An isoleucine in the middle of a short strand, flanked by a serine and an aspartate, stands out in this site on the leucine-rich repeat receptor-like protein kinase PXL1 of Capsicum baccatum. It offers a partner both a backbone to pair with and a nonpolar side chain to cover.

Target sequence: MKIHLFCLLITGFFFVSSNGVEVSTLLALKSSLVNPMDHLKDWSLAKNGSSLNSAHCKWTGVFCNSESYVERLDLSNMNLSSRVSDQIQGLQSLSSLNLCCNDFSTSLPKSLANLTSLKSIDVSQNNFV

Starting minibinder, 63 residues: MITLDEFLDEIEARLAESPPDDTFTISFGDGPPQTLPKLSPSERYRAREERRRAIRRAARRRR

Predicted complex (target, then binder):
Amino acid sequence: MKIHLFCLLITGFFFVSSNGVEVSTLLALKSSLVNPMDHLKDWSLAKNGSSLNSAHCKWTGVFCNSESYVERLDLSNMNLSSRVSDQIQGLQSLSSLNLCCNDFSTSLPKSLANLTSLKSIDVSQNNFV
Amino acid sequence: MITLDEFLDEIEARLAESPPDDTFTISFGDGPPQTLPKLSPSERYRAREERRRAIRRAARRRR
Repeated sequence: MKIHLFCLLITGFFFVSSNGVEVSTLLALKSSLVNPMDHLKDWSLAKNGSSLNSAHCKWTGVFCNSESYVERLDLSNMNLSSRVSDQIQGLQSLSSLNLCCNDFSTSLPKSLANLTSLKSIDVSQNNFV
Repeated sequence: MITLDEFLDEIEARLAESPPDDTFTISFGDGPPQTLPKLSPSERYRAREERRRAIRRAARRRR
């Protein structure tokens, strides 16, 4: 089945409204992490509850392309642990992921391999096997 | 969930079908960044065995 850009939808495939999907993806990722130094506290919805289309592009470690989709995610050296969530697949434009220098566990989410835009990953100085 | 070794196997298989200028860079353990090469099927077999050994070696050093 084709999941073109429009698959909206639909079933449980992808979230196709990319900006809203990326915000919810980042919040889900934050909630799955153990972050004792609270480096990601700015990853939050606006006070009035409006989820702006590109507000997440100013969040710590989040770098967007010219279309306001997340292109690079730098979570290095933040004392992070636990696991990287399968929710990461919601960042369909992600090209670079830096998880260096944390305490992440020994495995990666399988969905990470499905990110066809991904060109670079740094998992050095963690507990990945 | 998958191991780093399994993840890289999947990326390598995808690169085999991708355009020549499509590349992938990985950093693990305390080694330098490495760009995954596009190799023939026989070259991939040997390269994968070497990479698996390097990943296991790096994991042991983190003890």

That isoleucine is the target's I121, and binder residues 25 to 27 form a strand alongside it. The binder's N-terminus and first helix lie over the region of target L108 and A113, while its second helix reaches target Q125, N126 and V129. All structures and binding changes here are computational predictions, not experimental observations. Each variant makes a few swaps in the parent sequence, meaning the best design so far.

## Variant 1: Two new rings

What happens with F24→H/R62→Y, one swap just before the binder's strand and one late in its second helix?

Result: The variant is predicted to bind far more weakly. In the parent sequence, F24 rests on target L118, K119 and I121, and R62 hydrogen-bonds to the backbone of target N126. Histidine is more polar than phenylalanine, and tyrosine lacks arginine's flexible, charged tip. Either could matter, but no reliable structure emerges to tell us.

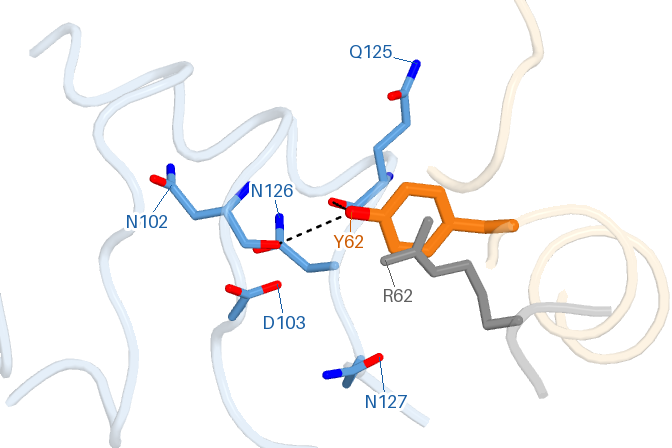
R62→Y near target N102, D103 and Q125 to N127, with the old side chain gray, the new one orange and target residues blue. Dashes in these pictures mark polar contacts in a single prediction; the description keeps to bonds found in a majority of the models.

## Variant 2: Along the strand

How does the binder's strand take I26→M/S27→I?

Result: The pair is expected to hurt. Originally I26 touches target I121, while S27 pairs with the target backbone beside D122. The new complex cannot be placed with confidence, so a poor fit for branched isoleucine beside that aspartate is only a guess.

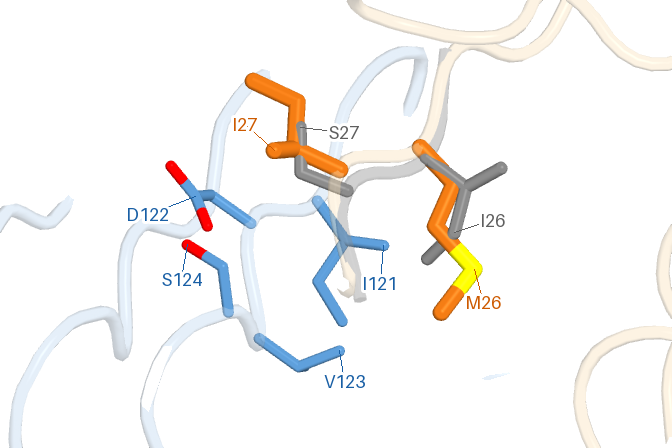
S27→I and I26→M beside target I121, D122, V123 and S124.

## Variant 3: Longer side chains

What about S27→K/A59→L, in the strand and the second helix?

Result: Predicted binding is about the same, and the parent sequence stays. K27 keeps the backbone pairing and adds a hydrogen bond to target S124, while residue 59 moves from target V129 to F128. Binder G29 and I55 lose their contacts with target Q125 and V129, so gains and losses may cancel.

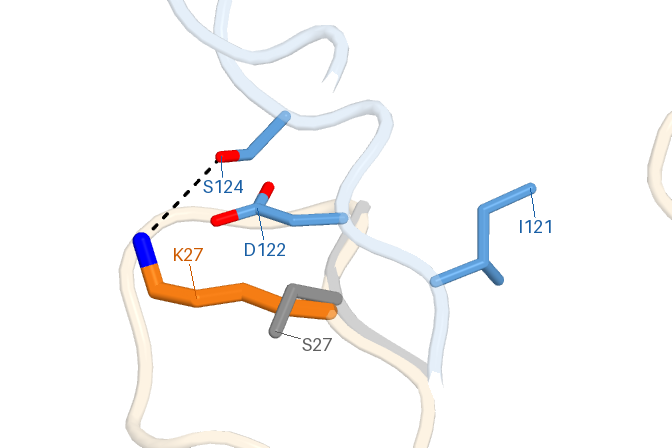
S27→K with target I121, D122 and S124.

## Variant 4: Smaller side chains

Suppose we trim the first helix and the strand with D5→S/I26→V. What follows?

Result: The predicted effect is positive, and both swaps enter the parent sequence. D5 only grazes target V129, whereas S5 forms a backbone hydrogen bond with it. V26 still touches target I121. Binder F7 now reaches I121 too, and binder L4 gains target F128 and V129, although R14 and A59 each shed a contact. The smaller residues may let the first helix settle closer, but neither swap can be credited alone.

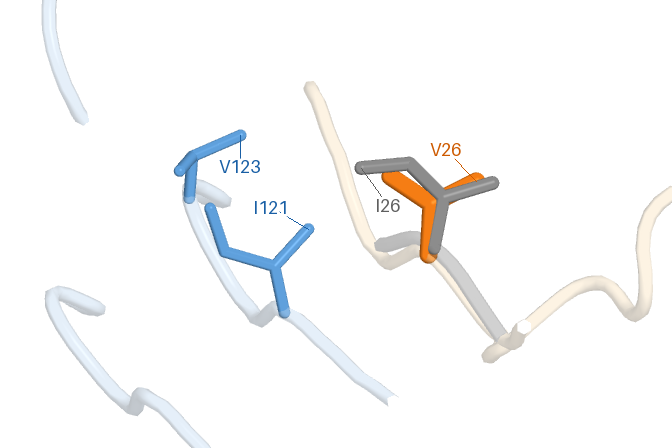
I26→V next to target I121 and V123.

## Variant 5: Two acids and an alanine

Where does S5→D/T25→E/I55→A, spread over both helices and the strand, leave us?

Result: The combination is computed to be unfavorable. E25 preserves the backbone bonds to target K119 and I121, but residues 5 and 55 both let go of target V129, and binder L4 leaves target F128. A looser hold on that end of the site is a plausible cause.

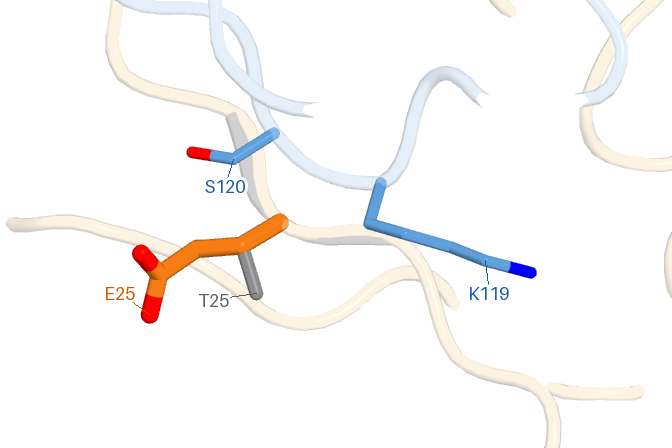
T25→E alongside target K119 and S120.

## Variant 6: A pair of isoleucines

What do you expect from I2→L/I55→G, in the N-terminal loop and the second helix?

Result: Weaker binding is predicted. L2 meets target L108 and K110 just as I2 does. Glycine has no side chain to lay against target V129 and tends to loosen helices, which may explain why binder R62 also loses contacts with target N102 and N126.

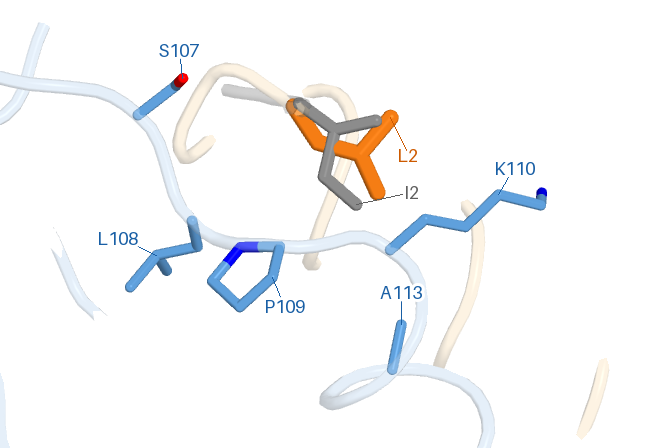
I2→L among target S107 to K110 and A113.

## Variant 7: Rearranging acids

How does D22→E/G29→D/E49→Q fare, altering the loops around the strand and the second helix?

Result: This variant is predicted to bind more tightly and becomes the parent sequence. The contacts do not explain why. Residue 22 gives up its salt bridge with target K119, residue 29 trades a backbone bond with target Q125 for a faint touch on S124, and residue 49 has no lasting contact in either form.

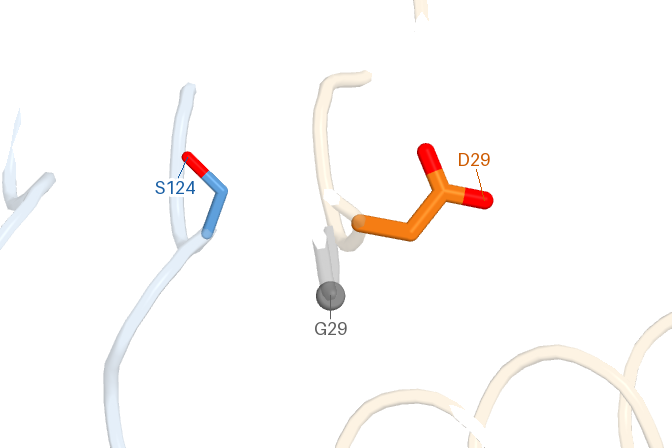
G29→D near target S124.

## Variant 8: A charge and a hydroxyl

What comes of L4→R/F24→Y, in the first helix and just before the strand?

Result: The predicted effect is strongly negative. R4 hydrogen-bonds to the backbone of target F128 and V129 but abandons leucine's packing against L108 and V123. Y24 keeps target L118 and K119 while losing S120 and I121. New polar bonds apparently fail to repay the lost nonpolar contact.

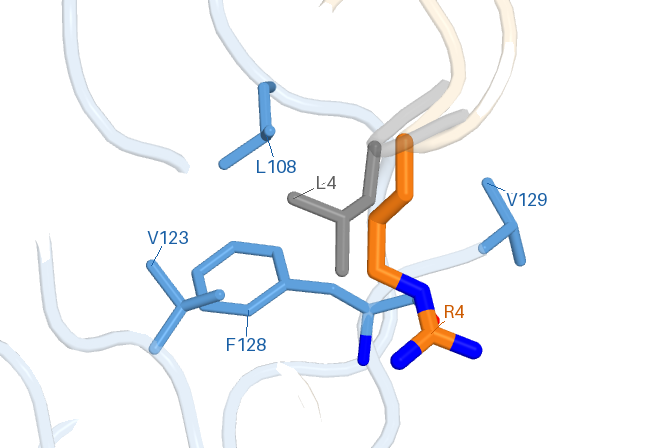
L4→R with target L108, V123, F128 and V129.

## Variant 9: One larger, one smaller

And if S27→Y/R62→T enlarges a strand residue while shortening one in the second helix?

Result: These swaps are expected to hurt badly. Y27 retains serine's contacts, but T62 no longer reaches target Q125 and N126. That points toward the missing arginine, although a cost from the bulky tyrosine cannot be excluded.

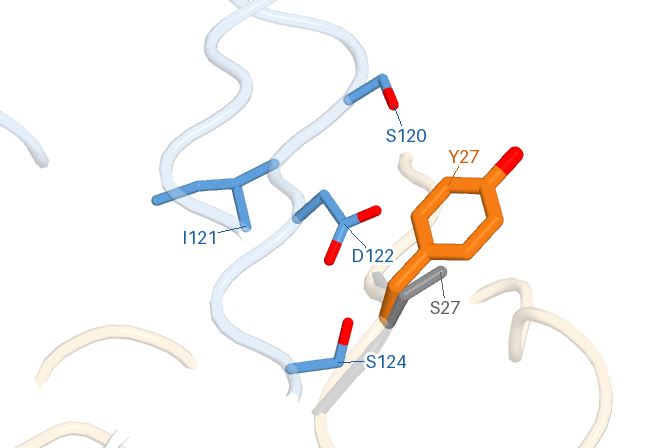
S27→Y beside target S120, I121, D122 and S124.

## Variant 10: Proline and alanine

Which way does T23→P/R62→A go, with the proline in the loop before the strand?

Result: It is predicted to bind more weakly. Residue 23 skims target K119 either way. A62 still touches target Q125 but loses both packing and hydrogen bonding with N126, again suggesting that this polar loop suits a long hydrogen-bond donor. Binder F24 also slips off target S120.

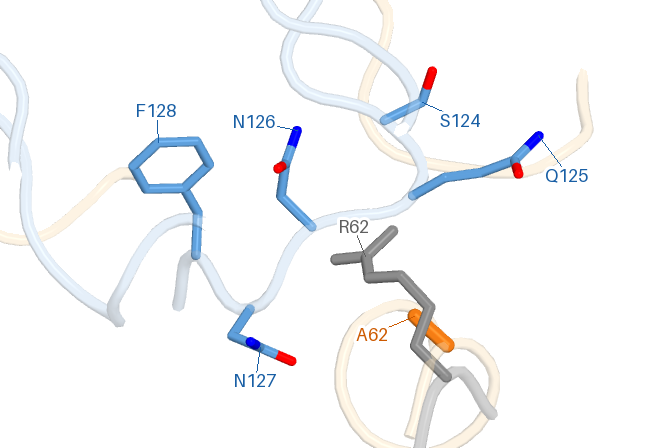
R62→A facing target S124 to F128.

## Variant 11: Aromatic loops

What do the binder's loops make of M1→H/T23→Y/F24→W?

Result: The set is computed to be highly unfavorable. H1 keeps methionine's contacts and adds a bond to the backbone of target V84, and Y23 remains peripheral. W24 gains a bond to the backbone of target L118 but loses S120, while binder E10 leaves target A113. These modest shifts hardly explain so large a drop, though tryptophan may fit awkwardly.

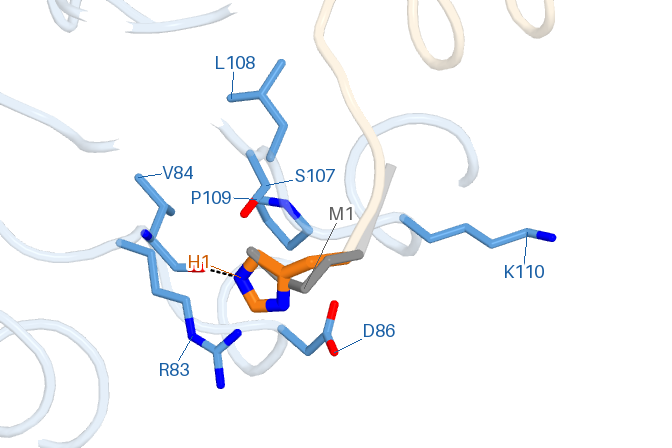
M1→H amid target R83, V84, D86 and S107 to K110.

## Variant 12: Before and within the second helix

What is your guess for S40→P/R61→A, in a loop and near the binder's C-terminus?

Result: The swaps are expected to help, and both are carried forward. Neither position holds on to the target before or after, so the contacts offer no explanation. Proline might stiffen its loop in a useful shape, but that is conjecture.

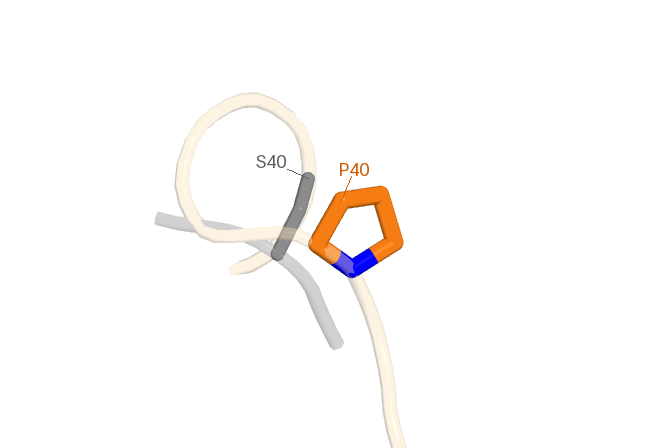
S40→P, with no target residue near enough to draw.

## Variant 13: Replacing large residues

How does the binder respond to F7→Q/R14→S/F28→M, in the first helix and just after the strand?

Result: Much weaker binding is predicted, with no trustworthy arrangement of the complex. In the parent sequence, F7 covers target L108, L112, A113 and I121, R14 bonds to the backbone of target A113 and L115, and F28 is marginal. Polar glutamine probably suits that greasy patch poorly, and serine may be too short to stand in for arginine.

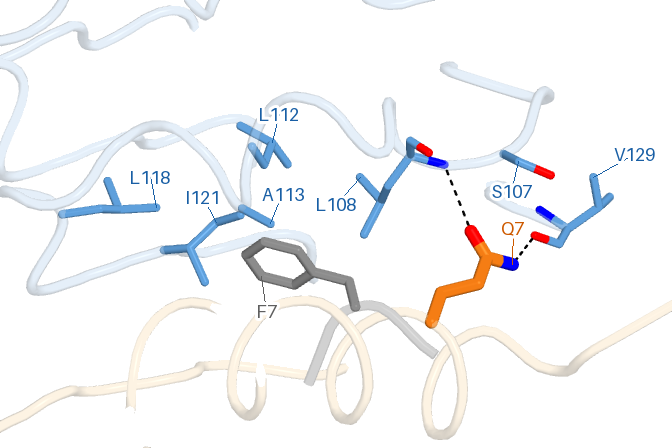
F7→Q with target residues including L108, L112, A113 and I121.

## Variant 14: Three nonpolar replacements

Now take I2→M/F7→V/D29→A, in two loops and the first helix. What changes?

Result: The predicted effect is roughly neutral, so the parent sequence is retained. M2 preserves isoleucine's contacts, and residue 29 still only brushes target S124. V7 keeps just L108 of the target patch under phenylalanine, but binder I11 picks up target A113, perhaps compensating. In this company, the ring at position 7 appears dispensable.

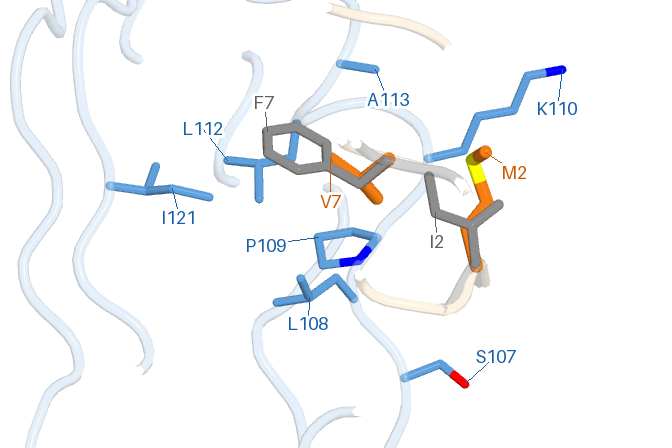
F7→V and I2→M near target S107 to K110, L112, A113 and I121.

## Variant 15: Trading places

What if L4→E/F7→L/E22→F puts an acid in the first helix and a ring in the following loop?

Result: A large negative effect is predicted, and the binding geometry is uncertain. L4 normally lies against target L108, V123 and F128, where burying a carboxylate should be costly. Since L7 stays nonpolar and E22 scarcely meets the target, E4 is the likeliest cause, though it is not tested alone.

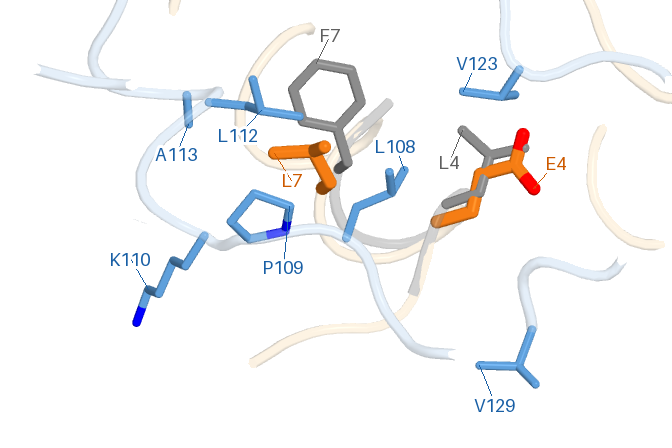
F7→L and L4→E with target residues including L108, L112, A113 and V123.

## Variant 16: Close relatives

How does the first helix handle L4→I/E10→D?

Result: The pair is computed to be unfavorable. I4 keeps target V123 and F128 and adds a backbone bond to V129, but loses L108. The shorter D10 hardly reaches target A113, which E10 packs against, and binder R62 loses its salt bridge with target D103. Shape and reach seem to matter even when the chemistry is conserved.

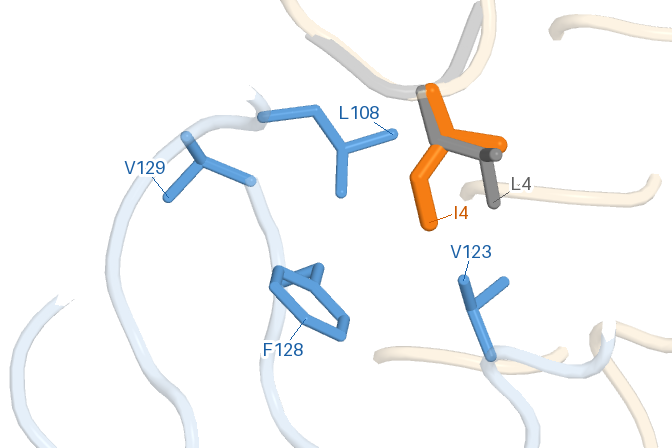
L4→I against target L108, V123, F128 and V129.

## What the target asks of a binder

The best design is variant 12, which is predicted to bind far more tightly than the start. It accumulates D5→S/I26→V, D22→E/G29→D/E49→Q and S40→P/R61→A.

Final sequence: MITLSEFLDEIEARLAESPPDETFTVSFDDGPPQTLPKLPPSERYRARQERRRAIRRAARARR

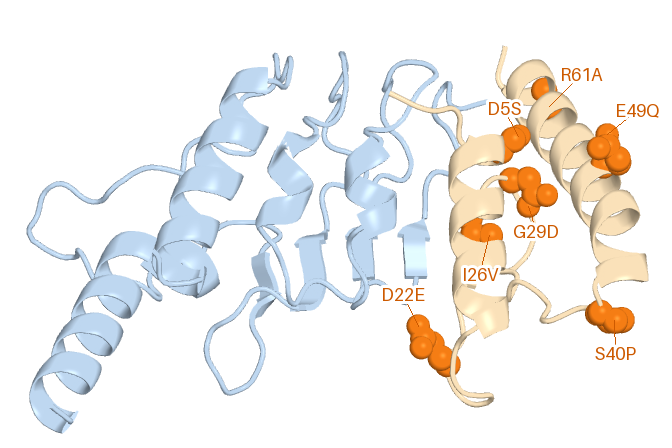
The final complex, with the target pale blue, the binder pale orange and side chains that differ from the start as orange spheres.

The predictions favor a binder strand at positions 25 to 27 that pairs with the backbone of target K119, I121, V123 and S124, with a compact valine at 26. Around it they favor nonpolar cover: F24 over target L118 and I121, and L4 spanning target L108, V123 and F128. Position 7 seems to need a nonpolar side chain, though not necessarily a ring.

At the edges, the favored design lays M1 and I2 along the target loop around L108, bonds R14 to the backbone of target A113 and L115, and holds target V129 with S5 and I55. The long, positive R62 serves target N102, D103 and Q125 to N127.

The predictions argue against charge at binder position 4, polar or larger rings at 24, very small residues at 55, and replacing R62. Because the swaps always come in groups, each of these preferences is an inference. Added hydrogen bonds alone are a poor guide to predicted binding, and some predicted gains arrive without any visible improvement in contacts.